Researcher: The target is an arrestin-like N-terminal domain-containing protein from Rosistilla: MISIQLDREEGVYAPGDLLECNWRIGRIGLDEIQSVEASVLWYTEGKGDEDFSVHHFVRVSGEQLRKLGDSYQHSLVTALPMSPLTYDGQLLRIRWCVRLRIFLPNENDTVWQQPFFLGYADSDA

The starting minibinder is: RVYIFDDDDVKIKIYAADSGNLLIIIEDDDDTYADYQTAYGGVYYAENDEDKIEELIKLYEENE

Structure prediction before any mutation:
Amino acid sequence: MISIQLDREEGVYAPGDLLECNWRIGRIGLDEIQSVEASVLWYTEGKGDEDFSVHHFVRVSGEQLRKLGDSYQHSLVTALPMSPLTYDGQLLRIRWCVRLRIFLPNENDTVWQQPFFLGYADSDA
Amino acid sequence: RVYIFDDDDVKIKIYAADSGNLLIIIEDDDDTYADYQTAYGGVYYAENDEDKIEELIKLYEENE
Repeated sequence: MISIQLDREEGVYAPGDLLECNWRIGRIGLDEIQSVEASVLWYTEGKGDEDFSVHHFVRVSGEQLRKLGDSYQHSLVTALPMSPLTYDGQLLRIRWCVRLRIFLPNENDTVWQQPFFLGYADSDA
Repeated sequence: RVYIFDDDDVKIKIYAADSGNLLIIIEDDDDTYADYQTAYGGVYYAENDEDKIEELIKLYEENE
């Protein structure tokens, strides 16, 4: 079981805010994991291929994962940038998330993500 | 800051200012698109209109 939890239940942040994310990997598969990368990033949806840019990340080795065990809550903390903001354009969208990339043997990897919003959400009124 | 993505025959440039202003230029084969959003809620779009696209670029540059 893999879980990602943000410090804000609604997942809404303004530029410059501090984001804290906790993540955990359950007992199944822990022995085979080579490493985990937790990234705060934005990516594009729409025209073209998915493109992304990493704002901040932490990396945990498989050895450390096994040493800490399946009940340990890993964390990532970063100040969010001023731009780009979450965007819903006609041809292109910009989405923010915390993405866990789990590296497994034989170049097998899996990706889990928790979306969040970056911007001034109350400006629509 | 400028982010450039080159996906085969689609090229995407994203200009992201600290002001929150955002200019996106997309070139897809023969088509060119511009999408400009200001921090105060303005939204402007142009498709294959070279004069309008240049106008949006100038607006971005003047207000970033």

Modeller: All structures here are computed, so every effect on binding is a prediction rather than a measurement.

Researcher: What happens when the binder's Asp7, on its first strand, is mutated to Tyr?

Modeller: Asp7 to Tyr is predicted to weaken binding greatly. Asp7 hydrogen bonds to the backbone of target Asp49, despite the nearby negative charges of target Asp49 and Asp51. The variant has no reliable bound arrangement, so I can only infer that a bulky ring suits this loop poorly. The starting design remains the parent, the design that each new mutation is made on.

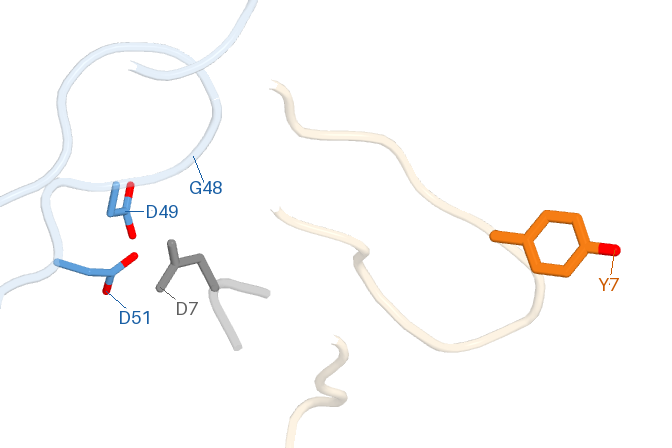
Binder Asp7 to Tyr is overlaid on the parent's pose near target Gly48, Asp49 and Asp51, with the old side chain gray, the new one orange and target residues blue. Only one of the repeated predictions is pictured each time, with dashes for its possible hydrogen bonds; the text goes by what most predictions agree on, which may be fewer bonds.

Researcher: How about Val10 to Ser, on the binder's second strand?

Modeller: It ranks lower than the parent and is dropped. Valine rests against target Gly48, whereas the smaller, polar serine finds no lasting partner. Losing that small packing surface probably accounts for the decline.

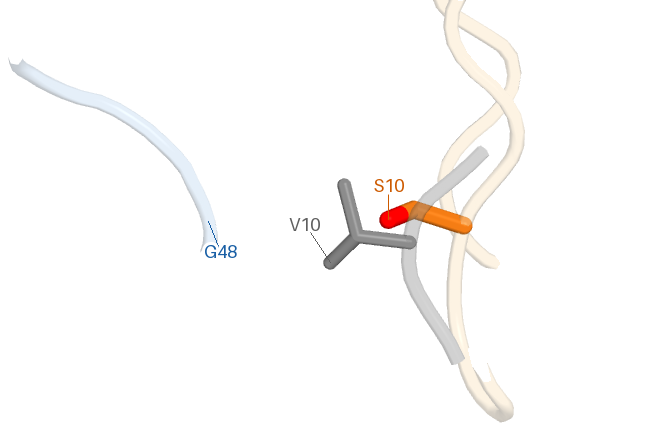
Binder Val10 to Ser is shown beside target Gly48.

Researcher: And Ala17 to Thr, farther along that strand?

Modeller: Predicted affinity decreases, so alanine stays. Its backbone hydrogen bonds to target Ser83. Threonine could in principle make the same bond, and its branch may crowd the site, but the variant's placement is too uncertain to tell.

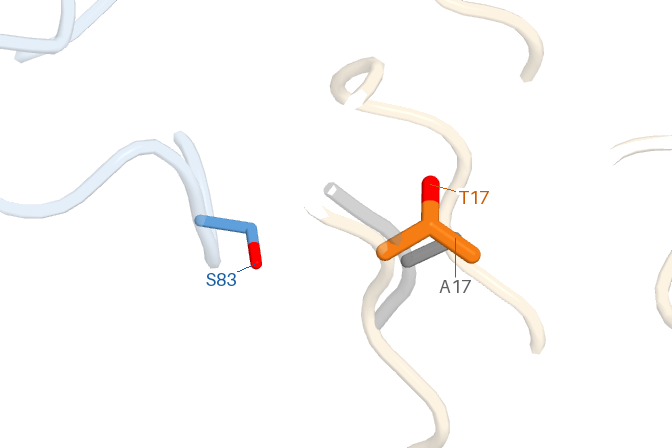
Binder Ala17 to Thr is shown beside target Ser83.

Researcher: What do Tyr33 to Ala and Asp35 to Thr do together on the fourth strand?

Modeller: The modelled interaction gets much weaker, and neither is kept. In the parent, Tyr33 lies against target Lys47 and Leu91, and Asp35 hydrogen bonds to target Tyr87. The pair removes both a broad ring and a carboxylate, leaving no dependable pose. Either loss could be responsible.

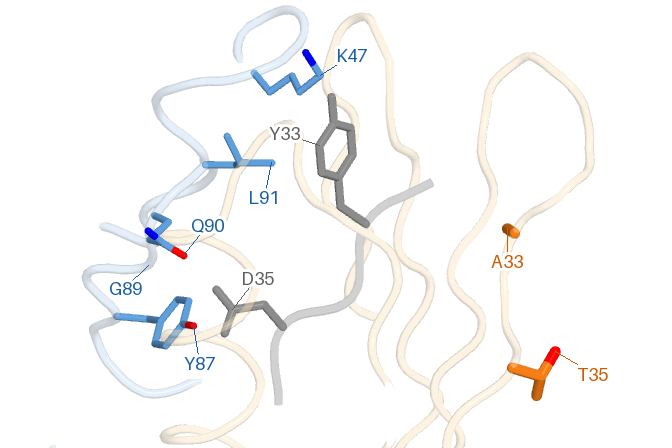
Binder Tyr33 to Ala and Asp35 to Thr are overlaid on the parent's pose near target Lys47, Tyr87 and Leu91.

Researcher: What about Tyr33 to Arg alone?

Modeller: That ranks far lower and is discarded. The complex cannot be placed with confidence. Arginine would bring a positive charge near target Lys47 and offer target Leu91 no aromatic face, which may explain the preference for tyrosine.

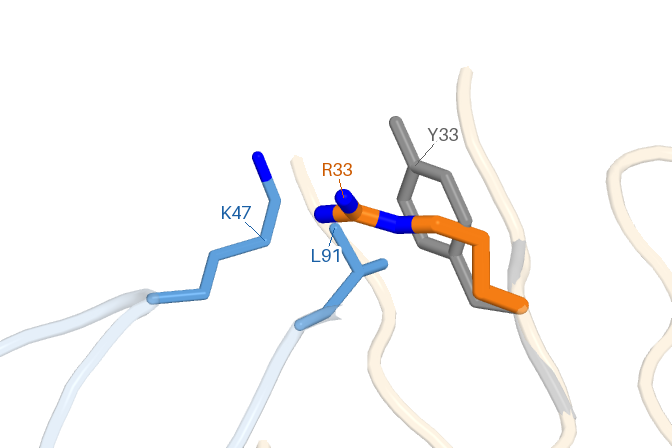
Binder Tyr33 to Arg is overlaid on the parent's pose near target Lys47 and Leu91.

Researcher: This round pairs Leu22 to Ile, on the third strand, with Ala39 to Val, in a loop. How does it fare?

Modeller: The pair is predicted to strengthen binding and becomes the parent. Ile22 keeps leucine's contact with target Tyr87 but gives up target Ile94. Val39 grazes target Leu85, where alanine had no regular contact. Binder Asp35 also trades its packing against target Tyr87 for a hydrogen bond to the backbone of target Gln90. The binder may settle a little differently, but neither mutation can be credited alone.

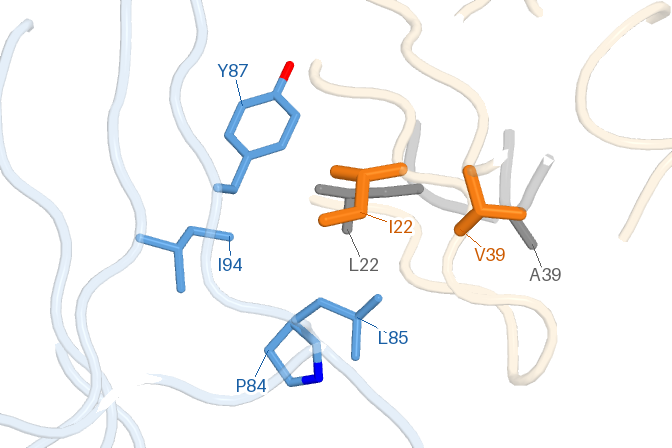
Binder Leu22 to Ile and Ala39 to Val are shown with target Pro84, Leu85, Tyr87 and Ile94.

Researcher: From that parent, what follows from Ile22 to Phe with Asp35 to Glu?

Modeller: Predicted affinity decreases sharply, so the parent stands. Phe22 still meets target Tyr87, and Glu35 keeps aspartate's hydrogen bonds while packing against that ring. Elsewhere, binder Tyr3 loses target Pro84, binder Ile14 loses target Ile94, and the backbone bond to target Ser83 passes from binder Ala16 to Ala17. Added bulk may be shifting the sheet.

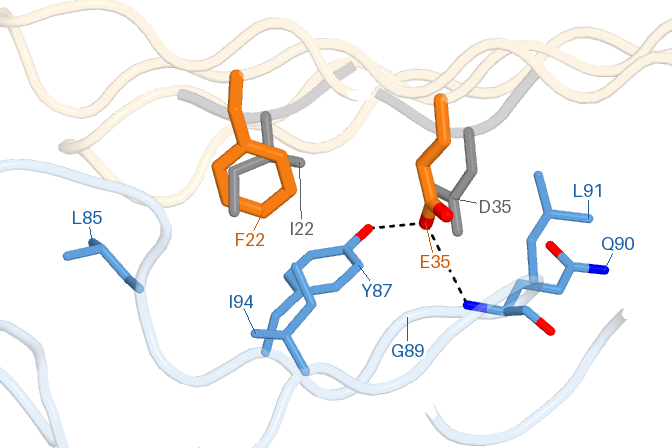
Binder Ile22 to Phe and Asp35 to Glu are shown with target Tyr87, Gln90, Leu91 and Ile94.

Researcher: What about Asp7 to Ile with Tyr33 to Leu?

Modeller: They are predicted to diminish binding greatly and are set aside. Isoleucine cannot reproduce aspartate's side-chain hydrogen bond to target Asp49, and leucine offers target Lys47 and Leu91 less surface than tyrosine. No trustworthy pose emerges to show which matters more.

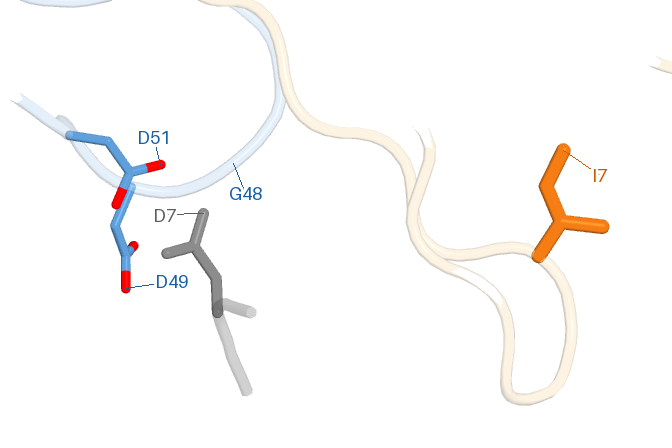
Binder Asp7 to Ile is overlaid on the parent's pose near target Gly48, Asp49 and Asp51.

Researcher: And Tyr3 to His on the first strand, with Ile24 to Asn on the third?

Modeller: This variant ranks far below the parent, which stays. Binder Tyr3 sits against target Trp42, Ser53 and Pro84, and binder Ile24 against target Tyr87 and Leu92. The new contacts are uncertain, but a smaller ring and a polar amide plausibly cover these largely nonpolar surfaces less well.

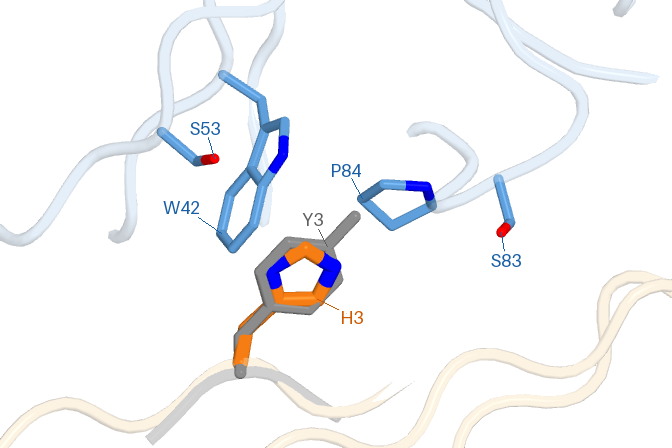
Binder Tyr3 to His is overlaid on the parent's pose near target Trp42, Ser53 and Pro84.

Researcher: How do Lys11 to Ile, on the second strand, and Ser19 to Asn, in the following loop, compare?

Modeller: Together they are predicted to boost binding, and both carry forward. The contacts do not explain it. Position 11 has no persistent target partner before or after, and Asn19 loses serine's faint touch on target Tyr120. Isoleucine favors strands and might steady the binder's sheet, but that is conjecture.

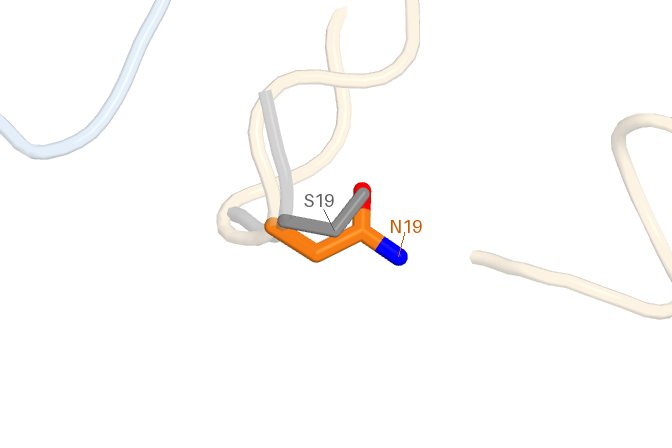
Binder Ser19 to Asn is shown with no target residue close enough to draw.

Researcher: What happens with Asp7 to Phe plus Ile26 to Met, the latter on the third strand?

Modeller: The modelled interaction becomes far weaker, and both are dropped. In the parent, Asp7 touches target Gly48 and bonds to the backbone of target Asp49, while Ile26 lies against target Lys47 and Leu91. The variant's pose is unresolved. Phenylalanine's ring cannot supply that bond, and flexible methionine may pack less snugly.

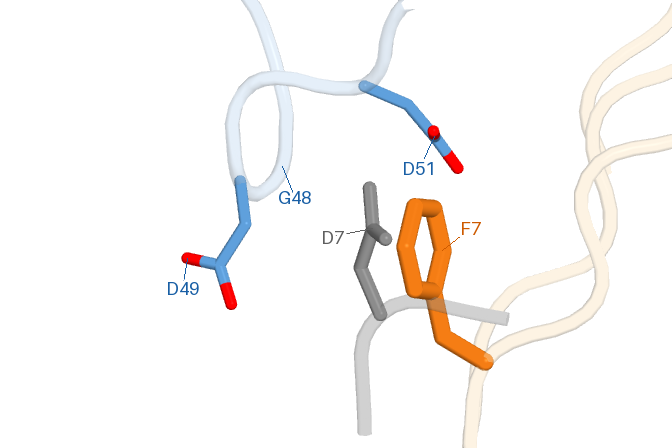
Binder Asp7 to Phe is shown with target Gly48, Asp49 and Asp51.

Researcher: What does Asp35 to Glu do by itself?

Modeller: Predicted affinity increases, making this the new parent. Glutamate keeps the hydrogen bonds to target Tyr87 and the Gln90 backbone, adds one to the Leu91 backbone, and nestles against target Gly89, Gln90 and Leu91. Its extra methylene seems to give the carboxylate the reach this loop needs. That points to Phe22 as the likely trouble in the earlier pairing, although the parent has changed since then.

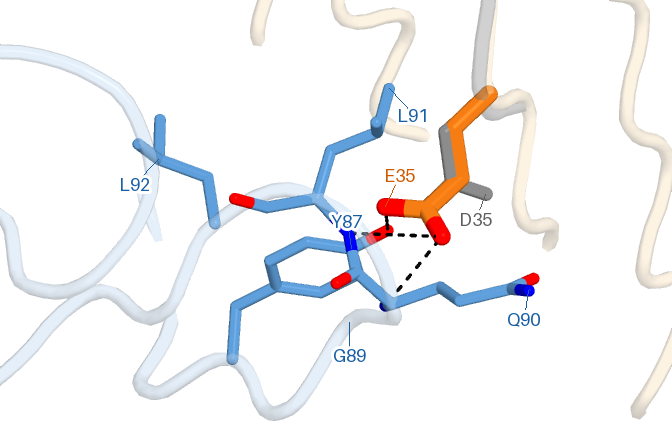
Binder Asp35 to Glu is shown with target Tyr87, Gly89, Gln90 and Leu91.

Researcher: And Tyr3 to Trp?

Modeller: Predicted binding is essentially unchanged, so tyrosine stays. Tryptophan keeps the contacts with target Trp42 and Pro84 but loses target Ser53. Either large aromatic ring appears able to cover this patch.

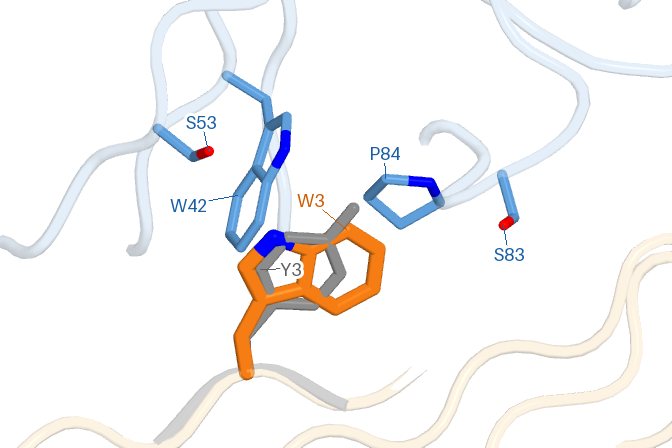
Binder Tyr3 to Trp is shown with target Trp42, Ser53 and Pro84.

Researcher: What about Ile14 to Leu, on the second strand, with Asp18 to Ser in the loop beyond it?

Modeller: The pair ranks lower and is not kept. Leu14 holds on to target Trp42 and Ile94 but loses Leu92. Asp18 rests against target Met82, whereas Ser18 only brushes target Met82 and Ser83. Binder Phe5 also loses target Phe52. Looser packing is a likely cause, though it cannot be assigned to one mutation.

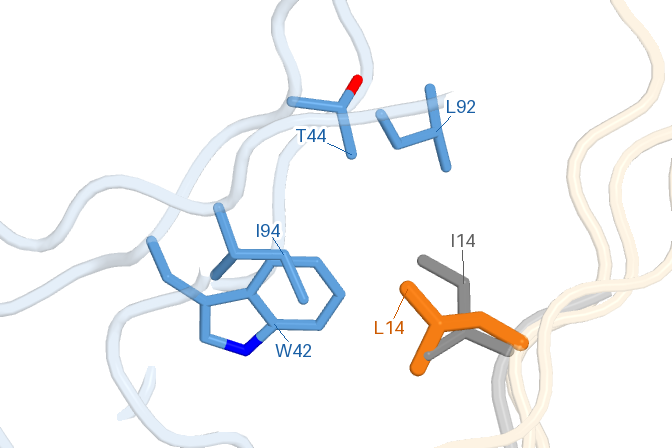
Binder Ile14 to Leu is shown with target Trp42, Leu92 and Ile94.

Researcher: How does Phe5 to Asp, on the first strand, fare with Glu35 to Leu?

Modeller: They are predicted to weaken binding severely, leaving the parent in place. No convincing complex forms. Phe5 covers target Trp42, Asp51 and Phe52, so aspartate would remove a ring and put one acid near another. Leucine at 35 would forfeit glutamate's hydrogen bonds. Both could contribute.

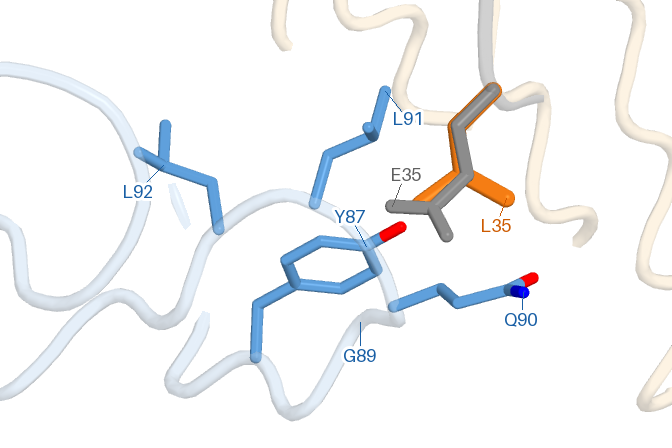
Binder Glu35 to Leu is overlaid on the parent's pose near target Tyr87, Gln90 and Leu91.

Researcher: What is the effect of Asp7 to Lys?

Modeller: The modelled interaction gets weaker, so aspartate stays. Lysine also bonds to the backbone of target Asp49, adds a bond to that of Glu50, and forms a salt bridge with target Asp51 where aspartate faced a like charge. However, binder Glu35 loses its bond to the backbone of target Leu91. A better local charge match may come at the expense of the fit elsewhere.

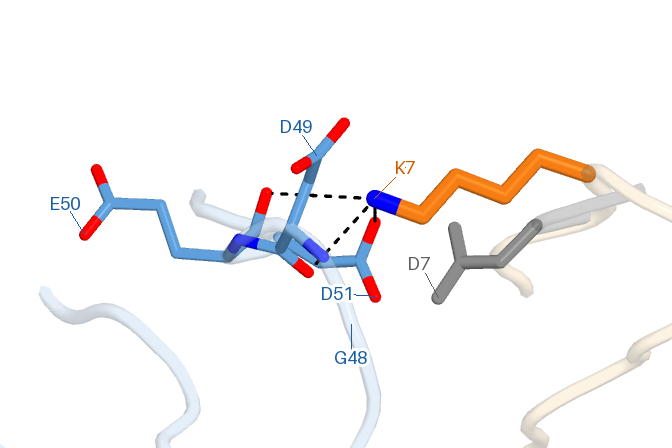
Binder Asp7 to Lys is shown with target Asp49, Glu50 and Asp51.

Researcher: And Asp7 to Met with Glu35 to Gln?

Modeller: Predicted affinity decreases steeply, and neither is retained. Methionine lacks the polar group that engages target Asp49. Glutamine has glutamate's length but swaps an acceptor oxygen for a donor group, which may suit the backbone of target Gln90 and Leu91 less well. With no reliable pose, both explanations are tentative.

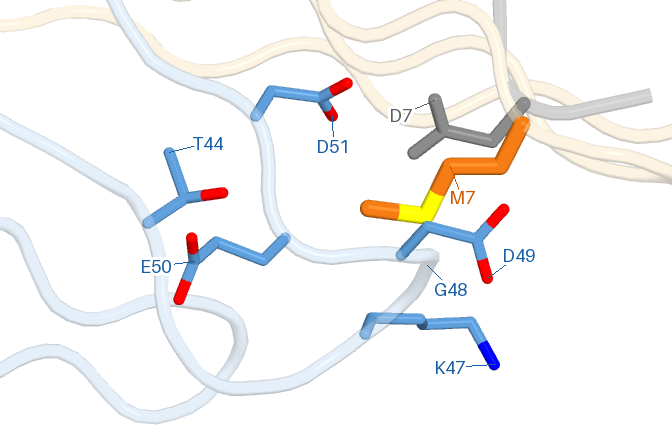
Binder Asp7 to Met is overlaid on the parent's pose near target Gly48, Asp49 and Asp51.

Researcher: What about Asp28 to Trp, on the third strand, with Glu35 to Val?

Modeller: That ranks much lower, and the parent is unchanged. Tryptophan cannot keep aspartate's salt bridge to target Lys47, and valine's short, nonpolar side chain cannot make glutamate's hydrogen bonds. The bound arrangement is uncertain, so the separate costs are unknown.

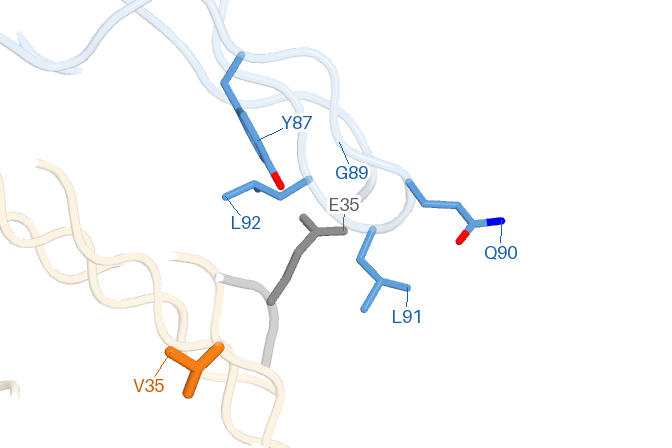
Binder Glu35 to Val is shown with target Tyr87, Gln90 and Leu91.

Researcher: Which design ranks highest overall?

Modeller: The one carrying Lys11 to Ile, Ser19 to Asn, Leu22 to Ile, Asp35 to Glu and Ala39 to Val. It ranks far higher than the start, and its interface is predicted with confidence.

Its sequence is: RVYIFDDDDVIIKIYAADNGNILIIIEDDDDTYAEYQTVYGGVYYAENDEDKIEELIKLYEENE

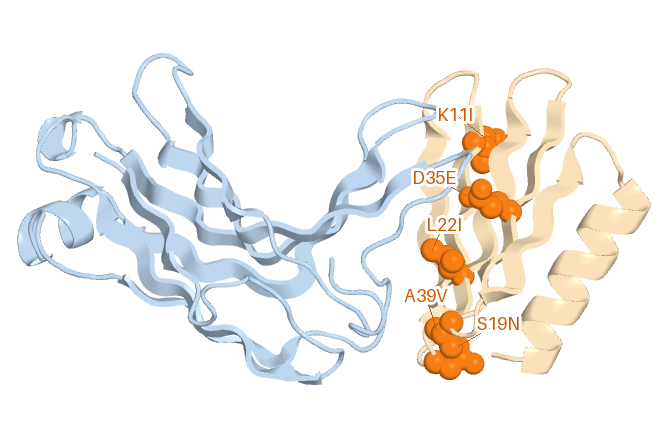
The whole final complex is shown with the target pale blue, the binder pale orange and the side chains that differ from the start as orange spheres.

Researcher: What does this target want from a binder?

Modeller: The predictions favor a sheet with a nonpolar face. Aromatic rings at binder positions 3 and 5 cover target Trp42, with Tyr or Trp serving at 3. Isoleucines at binder positions 12, 14, 22 and 24 together meet target Tyr87, Leu92 and Ile94, while binder Ile26 and Tyr33 lie against target Lys47 and Leu91.

Around that face, they favor well-placed acids: binder Asp7 at the backbone of target Asp49, binder Asp28 beside target Lys47, and binder Glu35 reaching into the target loop from Tyr87 to Leu91. Single mutations support Asp7, Val10, Ala17, Tyr33 and Glu35, while most other preferences rest on contacts or paired changes.

The predictions disfavor Tyr or Lys at binder position 7, despite the acidic surroundings that seem to invite lysine, and Arg at 33. With less certainty, since the mutations come in pairs, they also argue against a bulky ring at 22, small polar side chains at 5 or 24, and giving up the carboxylate at 35.